Scientist: How does a small helical binder cover a surface where greasy side chains lie among charged ones, without burying a charge unpaired? The target is a cyclin-like domain-containing protein from flowering plants.

Target sequence: MAANFWTSSHYKQLVEQDKIDVVHPIDKERGLTLEEFKLIKIHMTNHIWRLAQHVKVRQRVIATAVTYFRRVYTRKSLTEYDPRLVTPTCLYLASKAEESTVQARLLVFYIKKMCTDEKYRCEIKDILEMEMKLLEALDYYLVVFHPYRPLLQ

Starting binder: SEESMLKALISILLELIKVLKEIKKEDGGDDEEIEELIEEAEEILDEAIDAFLALFLEEKKNQ

Predicted starting complex, target first:
Amino acid sequence: MAANFWTSSHYKQLVEQDKIDVVHPIDKERGLTLEEFKLIKIHMTNHIWRLAQHVKVRQRVIATAVTYFRRVYTRKSLTEYDPRLVTPTCLYLASKAEESTVQARLLVFYIKKMCTDEKYRCEIKDILEMEMKLLEALDYYLVVFHPYRPLLQ
Amino acid sequence: SEESMLKALISILLELIKVLKEIKKEDGGDDEEIEELIEEAEEILDEAIDAFLALFLEEKKNQ
Repeated sequence: MAANFWTSSHYKQLVEQDKIDVVHPIDKERGLTLEEFKLIKIHMTNHIWRLAQHVKVRQRVIATAVTYFRRVYTRKSLTEYDPRLVTPTCLYLASKAEESTVQARLLVFYIKKMCTDEKYRCEIKDILEMEMKLLEALDYYLVVFHPYRPLLQ
Repeated sequence: SEESMLKALISILLELIKVLKEIKKEDGGDDEEIEELIEEAEEILDEAIDAFLALFLEEKKNQ
């Protein structure tokens, strides 16, 4: 039914970047080293995986969510985009993109069970607000196949 | 500092886990006691990274 273009075609619609790990200037100025940045990314990728096990999504959804996570941080800082909110939001967005939608309330429930920091609070509205920021940060390539940017016009 | 202590702990735990996995590999991957040590170290590492991240993000508020 739906035409599923090749992965290479999908990547050509994205800004082609590179995958060189670089610490964002804001984070670097605050003392974050490259090794710490890489470690945090690996840690939060594992967090995506653990959250996905609770909500029982297919591996395809997890792979897409990890792809979104990695691409966001090629351009944005940890300071501006709190990874503790970005990871569940990537999983939410990926679940919708793979037509296997996970409810935001279920994500919030498991985030609260998994969180060790009692000061951190996450609500459904936080996921929905971050979803809009992630769509913009990802240039909508995951939503629109053509090079069209409806929110930027 | 608390941040410096967390960085040191994380570094030590990463090296410890690496060594434990090498020992497990040499034993044919069948040492239950080593596996339990790896799991405990990974749990502590996970908590240390969470604490480091929370502290890093919190510094924004103090500036």

Colleague: The structures and binding effects here are all computed, and none has been tested by experiment. The binder's second helix makes most of the initial contacts, along a target surface that includes Arg30, Leu32, Ile40 and His43. Each mutant is compared with the incumbent, the best binder so far.

Scientist: Take aspartate 50 to glutamine, phenylalanine 56 to aspartate, leucine 57 to glutamine and lysine 60 to tyrosine. In that order, the originals touch target His43; Asp27, Arg30 and Leu32; Asp82; and Arg30 and Thr79.

Colleague: Together they are predicted to weaken binding greatly. No reliable pose emerges. Trading a ring for a carboxylate near target Asp27 may be costly, but no substitution is isolated.

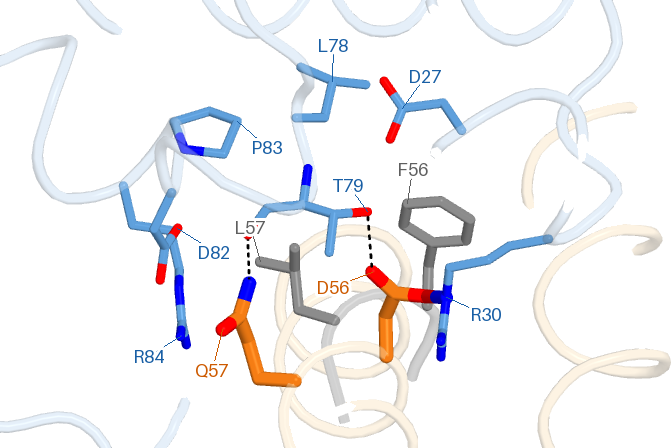
Phenylalanine 56 to aspartate and leucine 57 to glutamine, with old side chains gray, new ones orange and target residues, including Arg30 and Asp82, blue. In every panel, a dashed line is a polar contact in that particular model; the text counts only contacts that most of the models share.

Scientist: What about lysine 21 to glutamine? That first-helix lysine has no lasting target contact.

Colleague: This is predicted to improve binding, and the mutant becomes the incumbent. Gln21 rests against target Thr7, while binder Glu42 gains contacts with target Asn4 and Trp6, including a hydrogen bond to the latter's backbone. A neutral amide may let this loop settle closer.

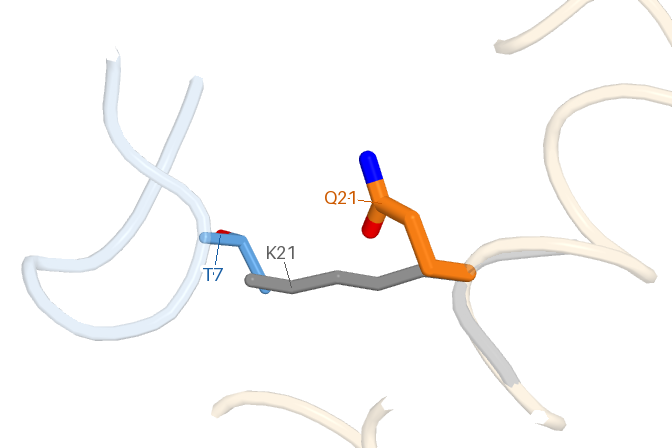
Lysine 21 to glutamine beside target Thr7, with the old binder laid onto the new pose.

Scientist: Consider lysine 7 to arginine, leucine 45 to arginine, isoleucine 49 to threonine and phenylalanine 56 to serine. Lys7 pairs with target Glu36, Leu45 and Ile49 share target Trp6, Ile49 also meets target Leu39 and His43, and Phe56 covers target Leu32.

Colleague: The set is predicted to impair binding severely, and the binder cannot be placed with confidence. Three hydrophobic contacts turn polar at once, which probably leaves too little surface to bury.

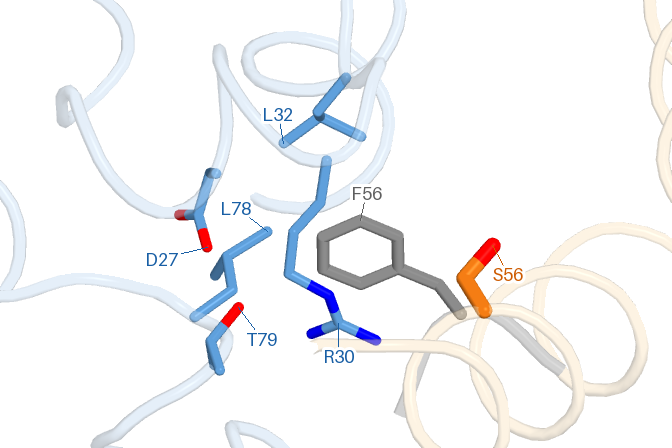
Phenylalanine 56 to serine near target Asp27, Arg30 and Leu32, laid onto the earlier pose.

Scientist: And isoleucine 38 to threonine, aspartate 50 to glutamate, leucine 53 to phenylalanine and alanine 54 to methionine? Positions 38 and 54 only graze the target. Asp50 hydrogen-bonds to its His43, and Leu53 sits against its Ile40, Pro83 and Arg84.

Colleague: Binding is predicted to weaken sharply, with no trustworthy pose. Three neighboring side chains grow, so crowding is plausible.

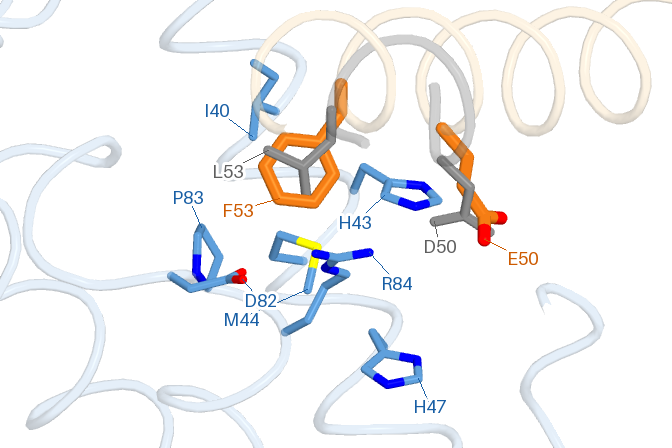
Leucine 53 to phenylalanine and aspartate 50 to glutamate near target Ile40, His43 and Pro83.

Scientist: Suppose we combine leucine 16 to lysine, isoleucine 49 to leucine and glutamate 59 to asparagine. Leu16 has no steady partner, Ile49 meets target Trp6, Leu39 and His43, and Glu59 brushes target Arg30.

Colleague: That is predicted to impair binding. Leu49 keeps only target His43, Lys16 finds no partner, and Asn59 still brushes the arginine. Any of the three could be responsible.

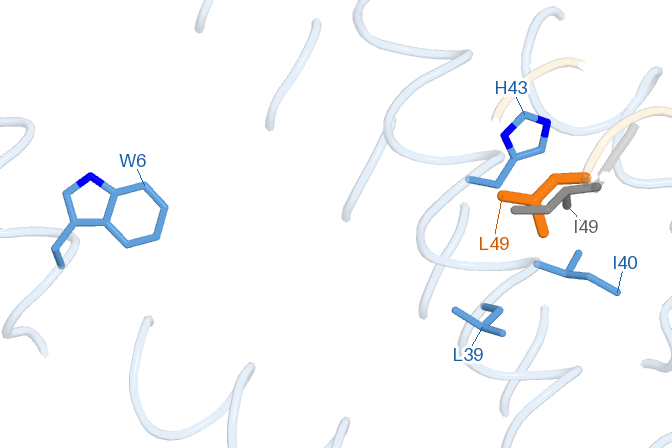
Isoleucine 49 to leucine among target Trp6, Leu39 and His43.

Scientist: How about isoleucine 49 to methionine, phenylalanine 56 to leucine, leucine 57 to glutamate and glutamate 59 to lysine? Ile49 and Glu59 start as just described, Phe56 lies on target Asp27, Arg30 and Leu32, and Leu57 on target Asp82.

Colleague: They are predicted to weaken binding greatly, and no dependable pose results. Glu57 could be repelled by target Asp82, and leucine may not fill the ring's space.

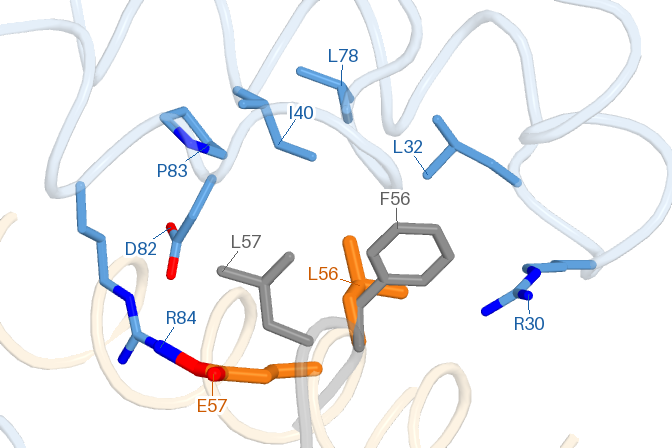
Phenylalanine 56 to leucine and leucine 57 to glutamate near target Leu32 and Asp82.

Scientist: Now lysine 7 to arginine, glutamate 36 to alanine, isoleucine 49 to leucine and lysine 60 to alanine. Lys7 salt-bridges to target Glu36, while the binder's own Glu36 has no partner. Ile49 touches target Trp6, Leu39 and His43, and Lys60 hydrogen-bonds to target Thr79's backbone.

Colleague: The combination is predicted to strengthen binding, so all four carry forward. Arg7 keeps the salt bridge and adds a hydrogen bond to target Gly31's backbone, as a guanidinium's several donors allow. Leu49 contacts target Trp6 and His43, binder Leu53 gains target Met44, and the alanines contribute little contact. The credit cannot be divided.

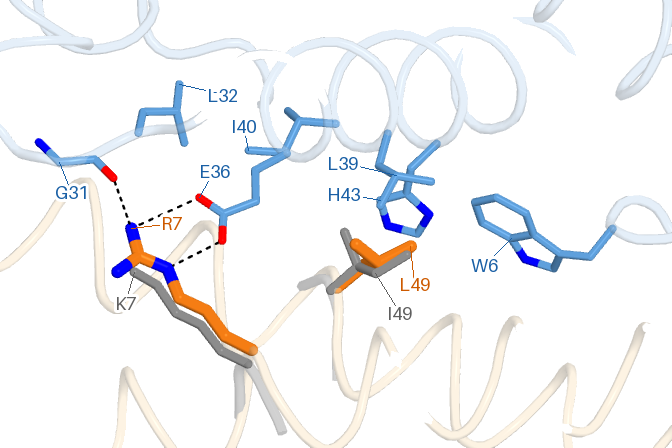
Isoleucine 49 to leucine and lysine 7 to arginine, with target Trp6, His43, Gly31 and Glu36.

Scientist: What of arginine 7 to tyrosine, glutamate 39 to isoleucine, glutamate 42 to leucine and phenylalanine 56 to arginine? Arg7 holds target Gly31 and Glu36, Glu39 skims target Asn4, Glu42 hydrogen-bonds to target Trp6 and Thr7, and Phe56 lies against target Arg30.

Colleague: This mutant is predicted to impair binding badly and has no credible pose. It likely sacrifices polar anchors at both ends while bringing two arginines together.

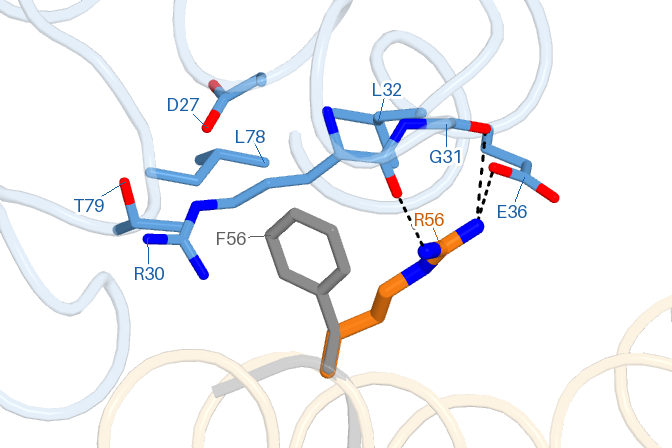
Phenylalanine 56 to arginine near target Asp27, Arg30 and Leu32.

Scientist: Take glutamate 42 to phenylalanine, phenylalanine 56 to glutamate and glutamate 58 to tyrosine. The originals respectively grip the target's Trp6 loop, cover its Leu32 and salt-bridge to its Lys119.

Colleague: Binding is predicted to weaken substantially. The pose shifts. Phe42 touches target Trp6 without the hydrogen bonds, and Glu56 and Tyr58 hardly reach the target. Binder Leu45 and Leu53 lose target Trp6 and Ile40, suggesting that the whole helix sits less snugly.

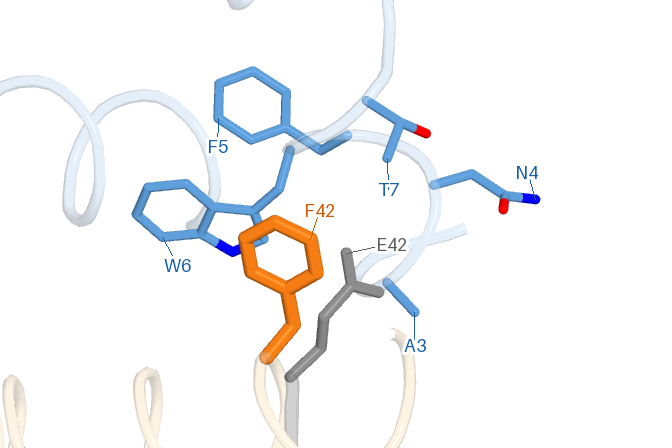
Glutamate 42 to phenylalanine beside target Asn4, Trp6 and Thr7.

Scientist: And arginine 7 to serine, glutamate 39 to aspartate and phenylalanine 56 to histidine? On the target, the originals hold Gly31 and Glu36, skim Asn4, and cover Asp27, Arg30 and Leu32.

Colleague: These are predicted to impair binding greatly. Yet Ser7, Asp39 and His56 hydrogen-bond to target Glu36, Asn4 and Asp27, respectively. Those bonds apparently cannot offset losing the salt bridges from binder positions 7 and 58, the backbone bonds to target Gly31 and Arg30, and a greasier ring.

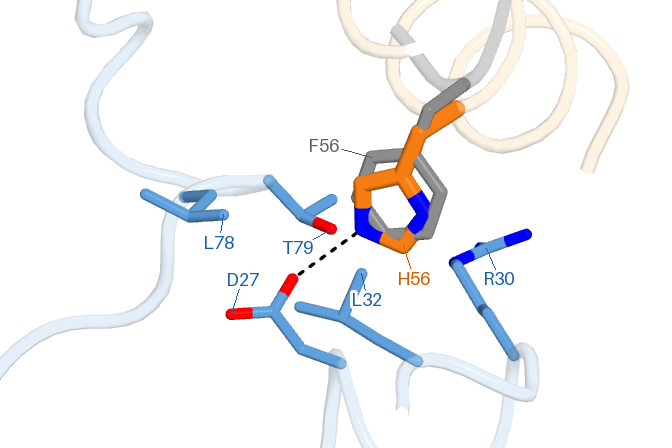
Phenylalanine 56 to histidine among target Asp27, Arg30 and Leu32.

Scientist: What does leucine 16 to lysine do alone? The leucine has no steady target contact.

Colleague: It is predicted to weaken binding. The lysine has none either, though binder Glu58 loses target Lys119. Local contacts don't explain this; perhaps Leu16 supports the binder's fold. It may also account for the earlier setback involving Lys16.

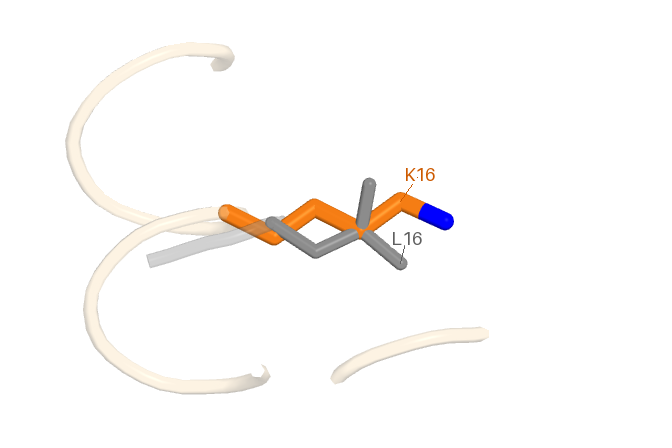
Leucine 16 to lysine, with no target residue close enough to draw.

Scientist: Consider glutamate 3 to methionine, glutamate 35 to glutamine and glutamate 39 to aspartate. Only Glu39 reaches the target, faintly, at Asn4.

Colleague: The trio is predicted to improve binding and gives a new incumbent. Asp39 hydrogen-bonds to target Asn4, Gln35 grazes it, Met3 has no partner, and binder Ala60 settles on target Arg30. The shorter carboxylate may suit Asn4, though shedding two negative charges could also matter.

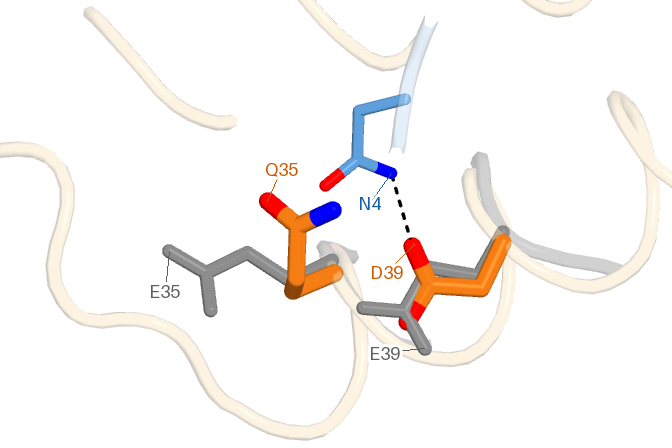
Glutamate 39 to aspartate and glutamate 35 to glutamine beside target Asn4.

Scientist: How about aspartate 39 to glutamate, aspartate 46 to glutamate, leucine 49 to isoleucine and aspartate 50 to serine? The aspartates hydrogen-bond to target Asn4, Trp6 and His43 in turn, and Leu49 touches the last two.

Colleague: Binding is predicted to stay about the same, so the incumbent stands. Glu39 and binder Glu42 lose loop contacts, and Ser50 hardly touches target His43. However, Glu46 bonds to that histidine and Ile49 adds target Leu39 and Ile40, so gains may balance losses.

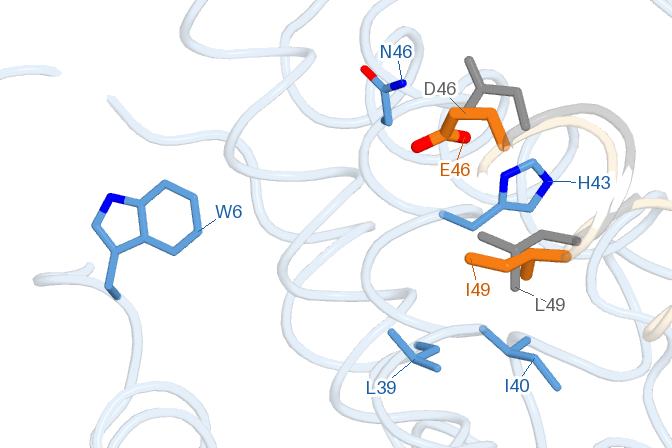
Leucine 49 to isoleucine and aspartate 46 to glutamate near target Trp6, Leu39 and His43.

Scientist: And glutamate 26 to alanine, where the glutamate has no regular partner?

Colleague: It is predicted to leave binding essentially unchanged and is not kept. Alanine makes no contact either, consistent with a position away from the interface.

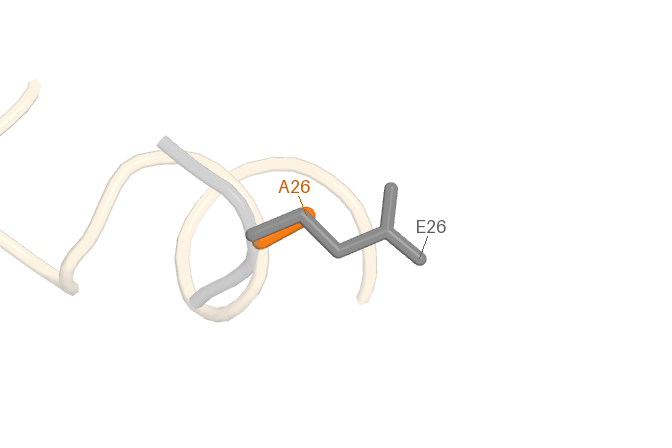
Glutamate 26 to alanine, with no target residue near enough to show.

Scientist: Now leucine 14 to methionine, isoleucine 17 to alanine, aspartate 46 to glutamate and phenylalanine 52 to methionine. On the target, Leu14 touches Leu39, Ile17 brushes Trp6 and Thr7, Asp46 meets Trp6 and His43, and Phe52 covers Leu32, Glu36 and Ile40.

Colleague: The mutant is predicted to impair binding. Glu46 adds bonds to target Asn46 and Arg50, but Met14 moves to target Trp6 and Tyr11, Ala17 only grazes target Thr7, and Met52 misses target Leu32. Lost hydrophobic packing may outweigh the polar gains.

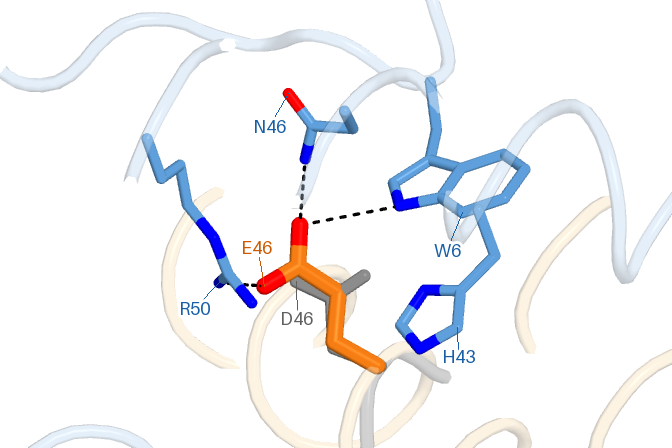
Aspartate 46 to glutamate among target Trp6, His43, Asn46 and Arg50.

Scientist: What about leucine 14 to isoleucine, aspartate 46 to glutamate, leucine 57 to phenylalanine and glutamate 58 to methionine? The first three touch target Leu39, Trp6 and His43, and Asp82; Glu58 now has no steady partner.

Colleague: They are predicted to weaken binding greatly. Ile14 keeps target Leu39, Glu46 again reaches target Arg50, Phe57 spreads across the target's Leu78 to Arg84 loop region, and Met58 skims its Lys119. Binder Ala60 loses target Arg30, but the contacts don't explain so large a drop.

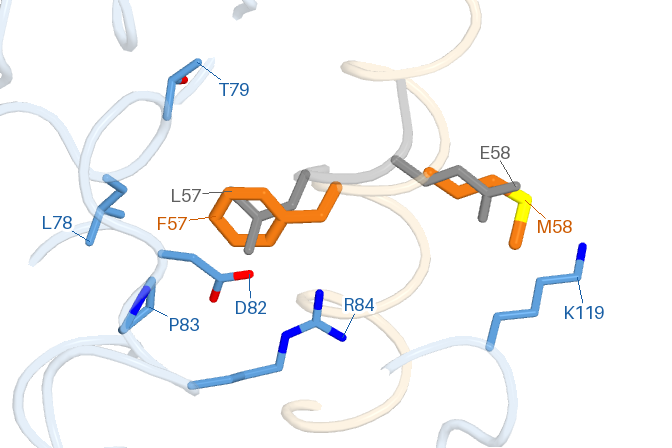
Leucine 57 to phenylalanine and glutamate 58 to methionine near target Asp82, Arg84 and Lys119.

Scientist: Which design comes out best, and what does this target want?

Colleague: The best combines Met3, Arg7, Gln21, Gln35, Ala36, Asp39, Leu49 and Ala60, and is predicted to bind far more strongly than the start.

Final binder: SEMSMLRALISILLELIKVLQEIKKEDGGDDEEIQALIDEAEEILDEALDAFLALFLEEAKNQ

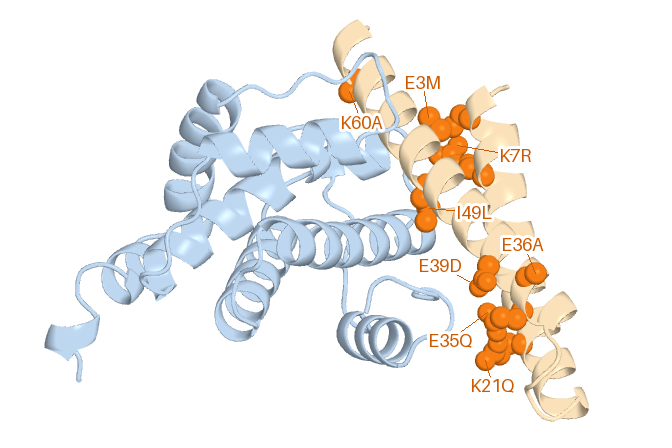
The final complex, with the target pale blue, the binder pale orange and side chains that differ from the start as orange spheres.

The predictions favor a hydrophobic stripe: binder Leu14, Leu45, Leu49, Phe52, Leu53 and Phe56 over target Trp6, Leu32, Leu39, Ile40 and Met44. Every mutant replacing Phe56 fares far worse, although always alongside other substitutions. Around that stripe they favor polar partners: binder Arg7 for target Gly31 and Glu36, Gln21, Asp39 and Glu42 for the target's Asn4 to Thr7 loop, and acids at binder 46 and 50 near target Trp6 and His43. They argue against making the stripe polar, putting lysine at binder 16 and, more tentatively, enlarging binder 53 or 57. Extra contacts alone do not ensure stronger predicted binding.